The target was the CS domain from Schistocephalus solidus.

Target sequence: MPTVTVDEVANGNIRVTILIDNLRAQRSLNCICEAGVEGRFFADPSAGDGAACFSQSLSNGQVKCKLDPWSLSLSCTLSGRATPISYRVNQFPSEIRPNECSYKVKNGKVILFLRKADPAKSWIGDLNARGLDQAAS

Starting nanobody, numbered sequentially: QVQLVESGGGLVQAGGSLRLSCAASGSTSSIYSMGWYRQAPGKERELVAAIYSSSGSTYYADSVKGRFTISRDNAKNTVYLQMNSLKPEDTAVYYCAALDYRTGTEYWGQGTQVTVSS

Co-folded model of the target and the binder:
């Protein structure tokens, strides 16, 4: 289970930071790591309604992430590891809009910006009480 | 670094209109969203409207739906809030906010006063 931090940020967005040791945020061996790699989620026509995903290839690995309105699934493969690193949220505090989310990969981490379907609904109380996954019981 | 400069506030009679502007300058290419908050004396700050850069989708608080319109001029990196049919309840300091998704940094303007007289 990777280390994950979650913050509520401006304009109805949630920033999820997933630490992945040794992840290199560059597309080629000649890239300078400071720039990072960014992108947006795309609708997945093979998935359920409202789902979106990305797959990002990096010099030492690949990050795949799928969102639907209530859940998150992330998998990262690294060239030096036998098993993928995975992170899953089964139920957010409220609905998100997956095709309006974005991501950034930096050395050692993946950052997701989740757009709440209702930007005025605060998650702060839910995050403090139960963390990002509300389905844990 | 991003700087936000608000303008367009002032005093207006009920039923009147104002247009607020928020000009963003600096490293703006990774701004994910821009929005307007307001805070009246003794009340909590509330999100009034937001526009999301990649989709162009918008959000409006129920209290302003049908009266306020948020829009963005990408060439000028400026977001507007057109406020029509103003009510005394709309009296507040209005703040522009932006989120930079590259760094996760939030930027806030200094605020502009809107006063609606009855």
């Amino acid at each position: 289970m990777p280390t994950v931090t979650v913050d509520e940020v401006a304009n109805g967005n949630i920033r999820v930071t997933i630490l992945i040791d040794n992840l290199r945020a560059q597309r080629s061996l000649n890239c300078i790591c400071e720039a990072g790699v960014e992108g947006r989620f795309f609708a997945d026509p093979s998935a359920g309604d409202g789902a979106a995903c990305f797959s990002q290839s990096l010099s030492n690995g690949q990050v795949k992430c799928k969102l639907d309105p209530w859940s998150l699934s992330l998998s990262c493969t690294l060239s030096g590891r036998a098993t993928p690193i995975s992170y899953r949220v089964n139920q957010f505090p409220s609905e998100i809009r997956p095709n309006e989310c974005s991501y950034k990969v930096k050395n050692g981490k993946v950052i997701l910006f989740l757009r709440k379907a209702d930007p005025a609904k605060s998650w702060i109380g839910d995050l403090n009480a139960r963390g990002l996954d509300q389905a844990a019981s | 670094q991003v700087q936000l400069v608000e303008s367009g506030g002032g005093l207006v009679q009920a039923g009147g209109s104002l247009r607020l502007s928020c000009a963003a300058s600096g490293s703006t290419s990774s701004i994910y969203s821009m929005g307007w908050y307001r805070q009246a004396p003794g009340k909590e700050r509330e999100l009034v409207a937001a526009i999301y850069s990649s989709s162009g989708s918008t959000y409006y608080a129920d209290s302003v739906k049908g009266r306020f319109t948020i829009s963005r001029d990408n060439a000028k990196n400026t977001v507007y809030l057109q406020m029509n049919s103003l009510k005394p309840e709309d009296t507040a300091v209005y703040y522009c906010a932006a989120l930079d998704y590259r760094t996760g940094t939030e930027y806030w303007g200094q605020g502009t006063q809107v006063t609606v007289s009855s």

All structures and outcomes here are computed predictions, plausible but never measured.

The first variant was Ser29→Phe/Thr105→Tyr. In the binder's CDR1 loop, Ser29 had no lasting contact, while Thr105 in CDR3 grazed the target's Arg15. Binding was expected to be weaker than the starting design's, which remained the incumbent. No reliable binding position emerged, perhaps because one or both rings needed too much room.

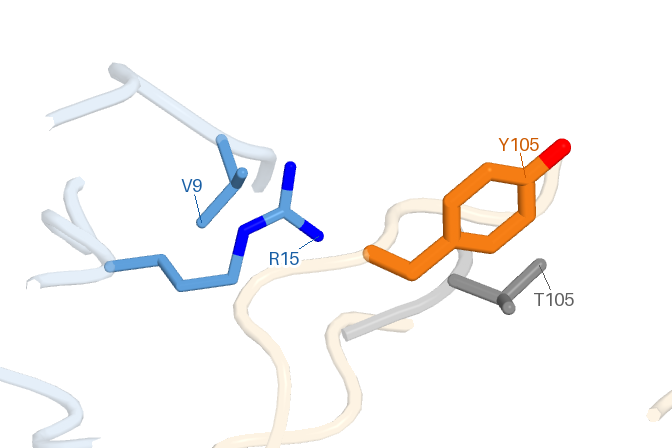
Thr105→Tyr near target Val9 and Arg15, overlaid on the earlier pose, with the old side chain gray, the new orange and the target blue. Here and below, any dashes link polar atoms that lie close in one sampled model; some don't hold up in repeat predictions, and the text doesn't count them.

Tyr32→Phe/Leu99→Arg changed two neighbors of target Asn13. CDR1's Tyr32 also hydrogen-bonded to the target's Glu100 backbone, and CDR3's Leu99 rested on its Val9. The complex was predicted to be less stable. Its arrangement was uncertain, but losing a hydroxyl or putting charge against valine could have hurt.

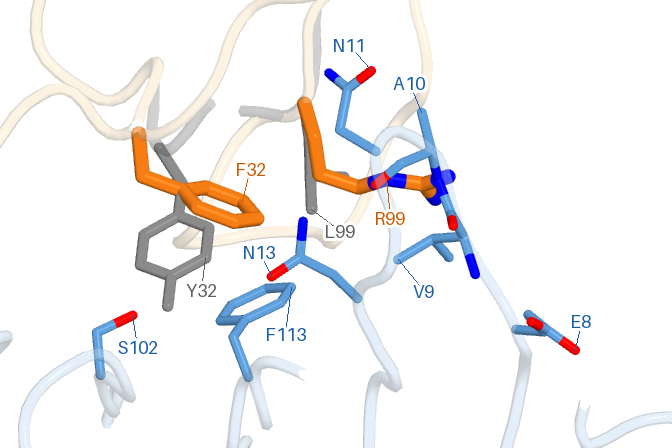
Tyr32→Phe/Leu99→Arg overlaid near target Val9, Asn13 and Phe113.

Next came Tyr52→Trp/Ser54→Thr/Asp100→Ser. In CDR2, Tyr52 lay against target Asn11 and Arg115, bonding to the former's backbone, and Ser54 had no steady partner. CDR3's Asp100 brushed target Phe113. Predicted binding rose sharply, and this became the incumbent.

Trp52 hydrogen-bonded to target Asn13 and lay across Asn13, Arg115 and Pro119, a surface that probably suited its broad ring. Thr54 met target Arg40, bonding to it through the binder's backbone, while Ser100 still only skimmed Phe113. The binder's Tyr32 and Tyr37 also gained packing against target Phe113 and Asn11, respectively. The three changes arrived together, so none could claim the gain alone.

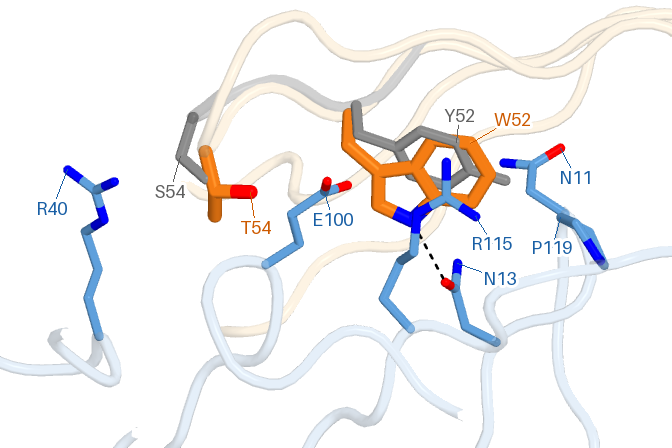
Tyr52→Trp/Ser54→Thr with target Asn13, Arg40, Arg115 and Pro119.

Tyr32→Gln/Trp52→Tyr altered both aromatics on target Asn13. Tyr32 also touched the target's Ser102 and Phe113, and bonded to its backbone at Glu100 and Phe113. Expected binding was much weaker than the incumbent's. The variant could not be placed reliably, and may have lacked enough ring surface.

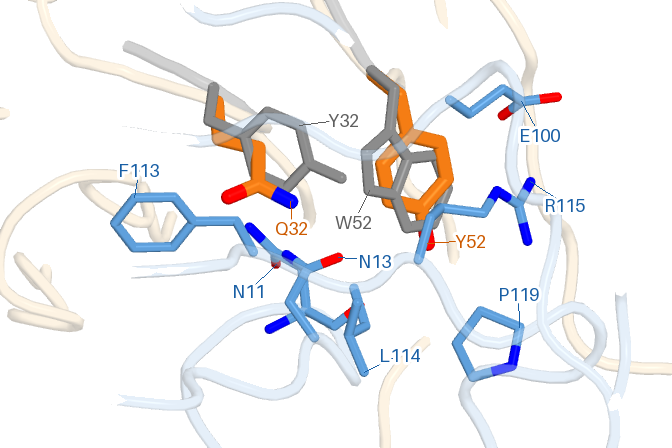
Tyr32→Gln/Trp52→Tyr overlaid near target Asn13, Phe113 and Arg115.

In Ser33→Arg/Tyr101→Ile, the outgoing CDR1 serine hydrogen-bonded to target Asn11 and Asn13, and the CDR3 tyrosine leaned on target Phe113. The modelled complex was far less stable. New contacts were unresolved, though arginine may have crowded a snug polar site.

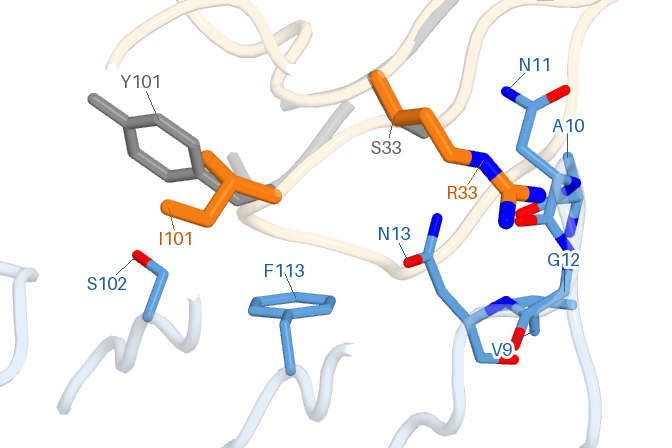
Ser33→Arg/Tyr101→Ile overlaid near target Asn11, Asn13 and Phe113.

Ser33→Thr/Trp52→Glu/Glu106→Leu replaced two partners of target Asn13, plus a CDR3 glutamate that touched target Val9 and Ala10 and bonded to the latter's backbone. The prediction was a steep drop in binding. No dependable structure emerged; lost ring packing and hydrogen bonds were plausible causes.

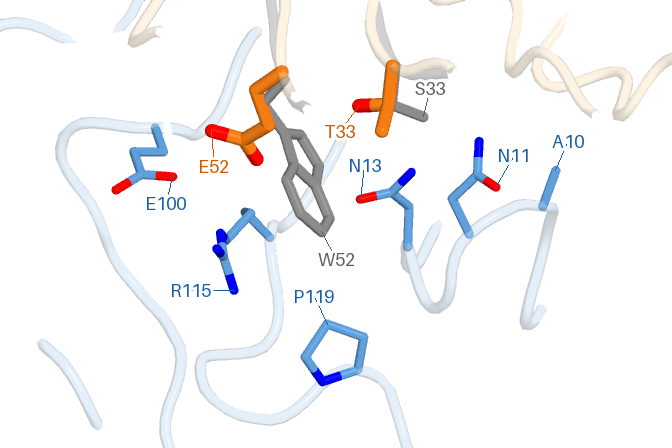
Ser33→Thr/Trp52→Glu overlaid near target Asn11, Asn13 and Arg115.

Trp52→Ile/Thr54→Ser exchanged the ring on target Asn13, Arg115 and Pro119 and the threonine on target Arg40. Binding was expected to fall far below the incumbent's. The fit was uncertain, but isoleucine offers neither tryptophan's flat face nor its hydrogen-bond donor, which may have mattered.

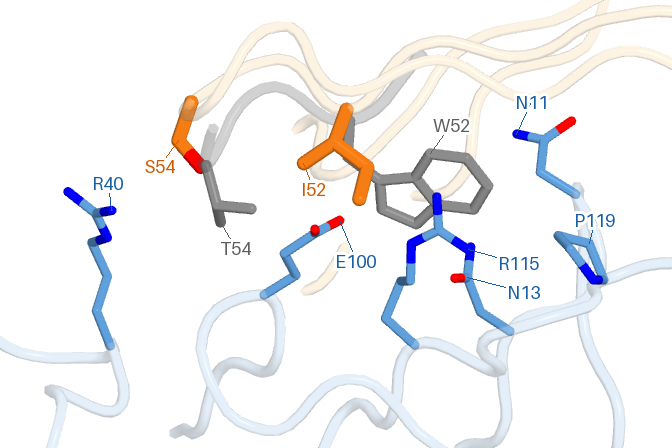
Trp52→Ile/Thr54→Ser overlaid near target Asn13, Arg40 and Pro119.

Trp52→Ala/Thr54→Arg/Leu99→Pro changed the same pair, along with the leucine on target Val9 and Asn13. The complex was computed to be much less stable, with no clear arrangement. Alanine may have left a gap, arginine may have repelled target Arg40, and proline may have bent CDR3.

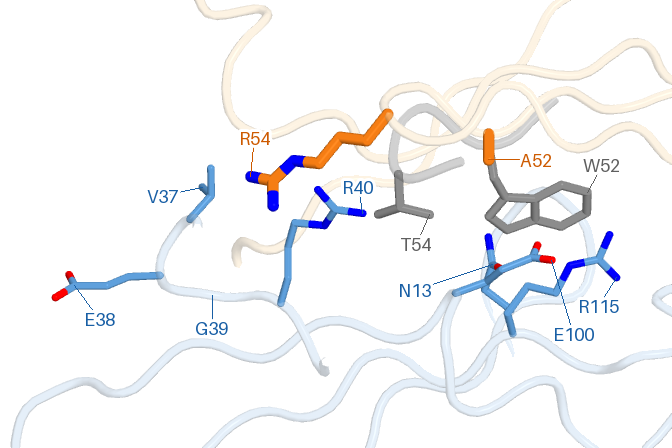
Trp52→Ala/Thr54→Arg overlaid near target Asn13, Arg40 and Arg115.

Thr54→Val/Ala97→Lys involved two residues whose backbones bonded to the target, Thr54 to Arg40 and CDR3's Ala97 to Asn11. Predicted binding was far down, and the binder's placement doubtful. Backbone bonds can survive a side-chain swap, so lysine's bulk near Asn11 was one suspect.

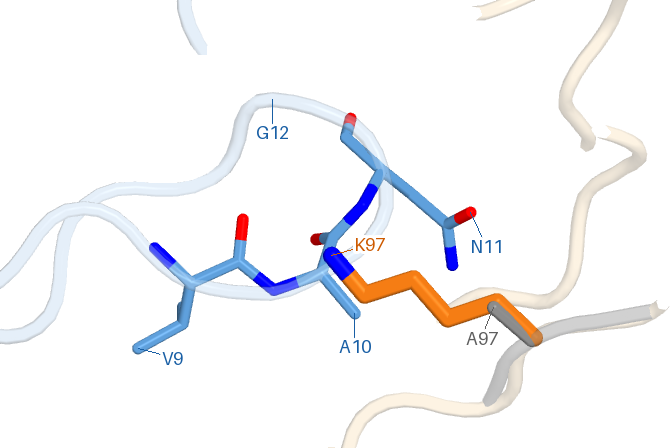
Ala97→Lys overlaid near target Ala10, Asn11 and Gly12.

Tyr32→Arg/Ser57→Ala/Leu99→Glu covered the tyrosine on target Phe113, the leucine on target Val9, and a CDR2 serine hydrogen-bonded to target Glu100 and Arg115. Much weaker binding was expected. The new contacts were unreliable, but charges probably made poor substitutes on those nonpolar surfaces, and alanine lacked serine's hydroxyl.

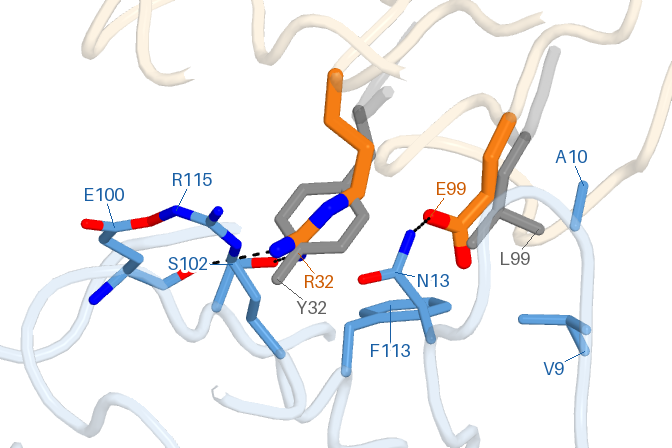
Tyr32→Arg/Leu99→Glu with target Val9, Asn13 and Phe113.

In Ser55→Arg/Ser57→Arg/Gly104→Trp, both original CDR2 serines bonded to target Glu100, and the CDR3 glycine's backbone bonded to target Arg15. The complex was predicted to be far less stable. No convincing fit appeared, suggesting that added bulk outweighed any attraction to Glu100.

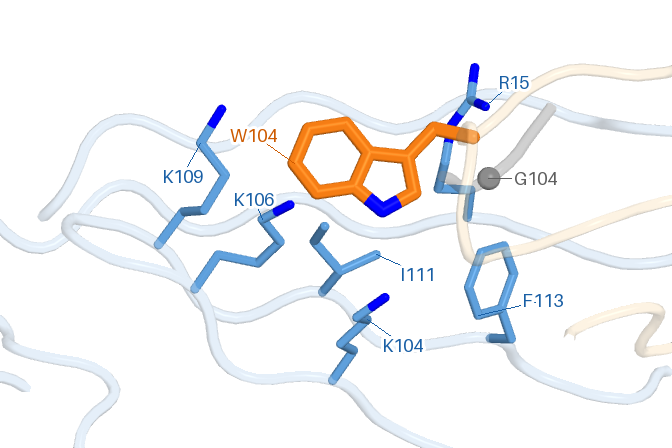
Gly104→Trp with target Arg15, Ile111 and Phe113.

Gly35→Asn/Ser57→Ala changed a CDR1 glycine whose backbone bonded to target Asn11, and the serine linking target Glu100 and Arg115. Computed binding fell heavily. The structure was unsettled, leaving crowding near Asn11 and the missing hydroxyl as possible explanations.

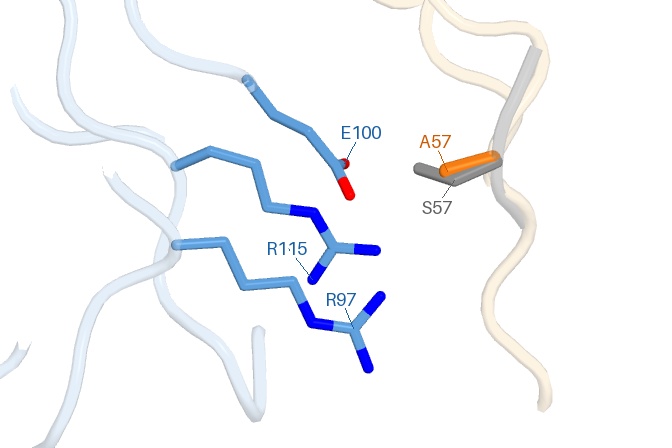
Ser57→Ala overlaid near target Arg97, Glu100 and Arg115.

Ser55→Asp/Tyr101→Met replaced a serine bonded to target Glu100 and the ring on target Phe113. Binding was expected to be stronger, and the variant took over as incumbent.

Asp55 formed a salt bridge with target Arg40, and Met101 reached target Glu38 and Ser102 as well as Phe113. Elsewhere, the binder's Ser30 gained a hydrogen bond to target Glu38, while Thr54 and Leu99 settled against target Glu100 and Phe113, respectively. The charge pairing, methionine's flexibility or both may have helped.

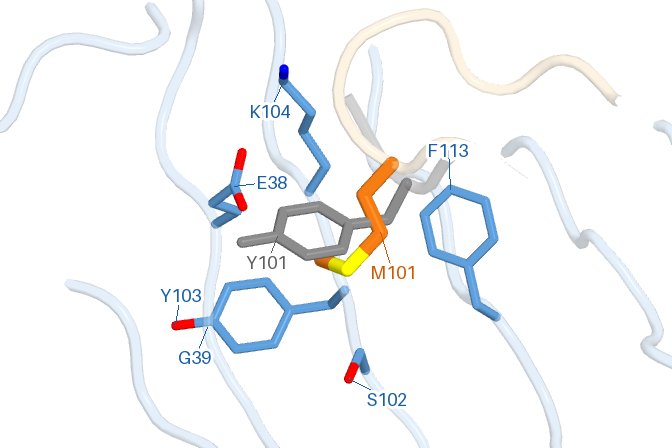
Tyr101→Met with target Glu38, Ser102 and Phe113.

Leu99→Tyr/Glu106→Asp altered two residues on target Val9. The leucine also touched target Asn13 and Phe113, and the glutamate bonded to the target's Ala10 backbone. The modelled complex was much less stable, and its geometry untrustworthy. Tyrosine may have been too large, or aspartate too short.

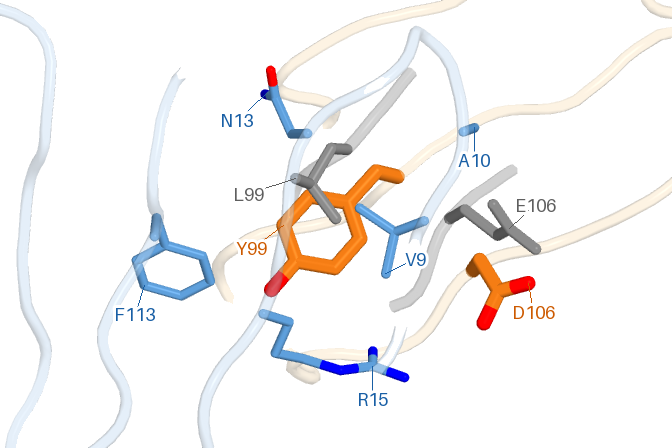
Leu99→Tyr/Glu106→Asp with target Val9, Ala10 and Phe113.

Trp52→Leu/Ser100→Thr swapped the ring bonded to target Asn13 and a serine at the edge of target Phe113. The prediction put binding far lower. No clear placement emerged, though the serine's marginal contact made tryptophan's loss the likelier cause.

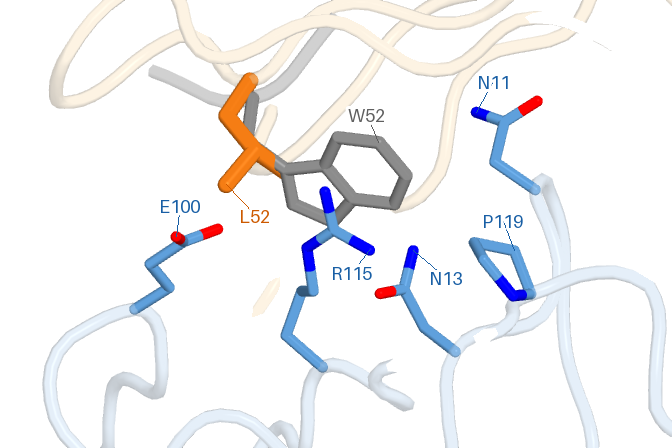
Trp52→Leu overlaid near target Asn13, Arg115 and Pro119.

Ser33→Leu/Met34→His changed adjacent CDR1 residues, the first hydrogen-bonded to target Asn11 and the second scarcely reaching it. Expected binding was far weaker than the incumbent's, and contacts could not be assigned. Leucine could not supply serine's side-chain bond, and replacing a usually inward-facing methionine may have disturbed the loop.

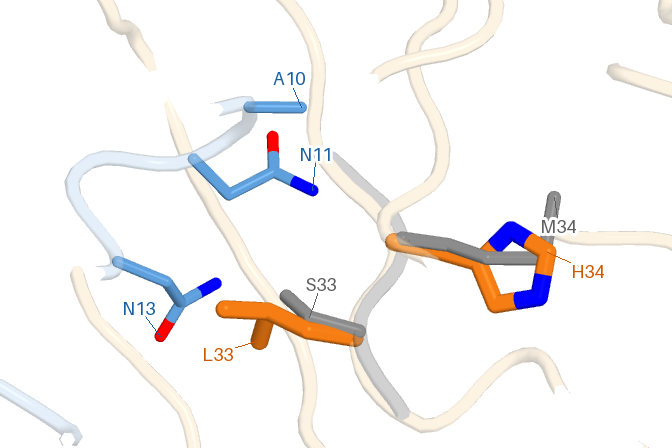
Ser33→Leu/Met34→His overlaid near target Ala10, Asn11 and Asn13.

Arg102→Glu/Thr103→Gln lay in CDR3, where Arg102's backbone bonded to target Lys104 and Thr103 had no regular partner. The complex was predicted to be more stable, and both changes were kept.

Glu102 formed salt bridges with target Lys104 and Lys106, while Gln103 lightly touched target Lys106 and Ile111. Reversing the charge beside two lysines probably helped, although it was never tested alone. The gain came despite Glu102 sitting near the target's acidic Glu38, and Met101 losing contact with target Ser102.

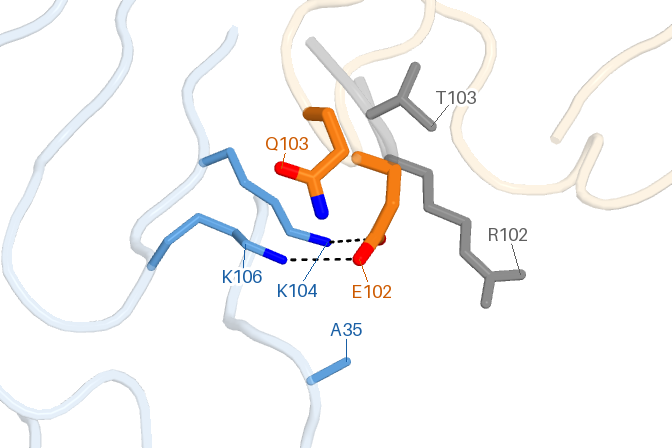
Arg102→Glu/Thr103→Gln with target Ala35, Lys104 and Lys106.

That variant was the best overall, with a confidently modelled interface and far stronger predicted binding than the start. It carried Tyr52→Trp/Ser54→Thr/Ser55→Asp/Asp100→Ser/Tyr101→Met/Arg102→Glu/Thr103→Gln.

Final sequence: QVQLVESGGGLVQAGGSLRLSCAASGSTSSIYSMGWYRQAPGKERELVAAIWSTDGSTYYADSVKGRFTISRDNAKNTVYLQMNSLKPEDTAVYYCAALSMEQGTEYWGQGTQVTVSS

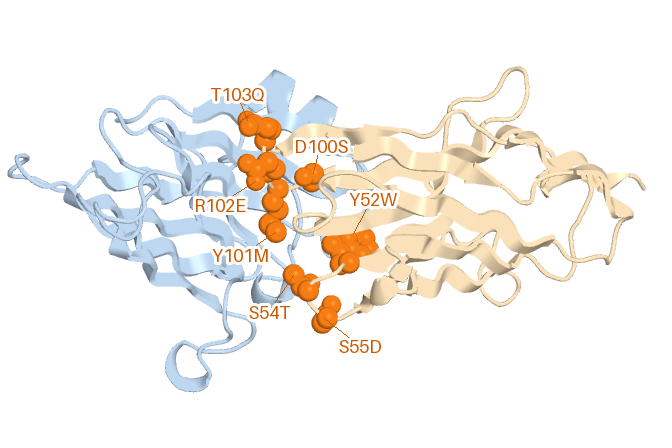
The whole final complex, with the target pale blue, the binder pale orange and side chains that differ from the start as orange spheres.

The predictions favored a binder that surrounded target Asn11 with small residues (Ser33, Gly35, Ala50 and Ala97), supported by framework Tyr37 and Leu47. Larger side chains covered the neighboring target surface: aromatic Trp52 on Asn13, Arg115 and Pro119, and Tyr32, Leu99 and flexible Met101 around Phe113. Hydrogen bonds tied Ser57 to target Glu100 and Arg115, Gly104's backbone to target Arg15, and Glu106 to the target's Ala10 backbone.

They also favored Thr54 against target Arg40 and an acid at binder position 102 facing target Lys104 and Lys106. The case for Asp55 was less clear, since in the final model it lacked its salt bridge and sat near the like-charged target Glu100.

Disfavored variants enlarged the small residues around target Asn11, replaced the binder's Tyr32, Trp52, Ser57 or Glu106, or put a charge, proline or aromatic ring in place of Leu99. Every change was tested alongside others, so these preferences were firmer for combinations than for any single position.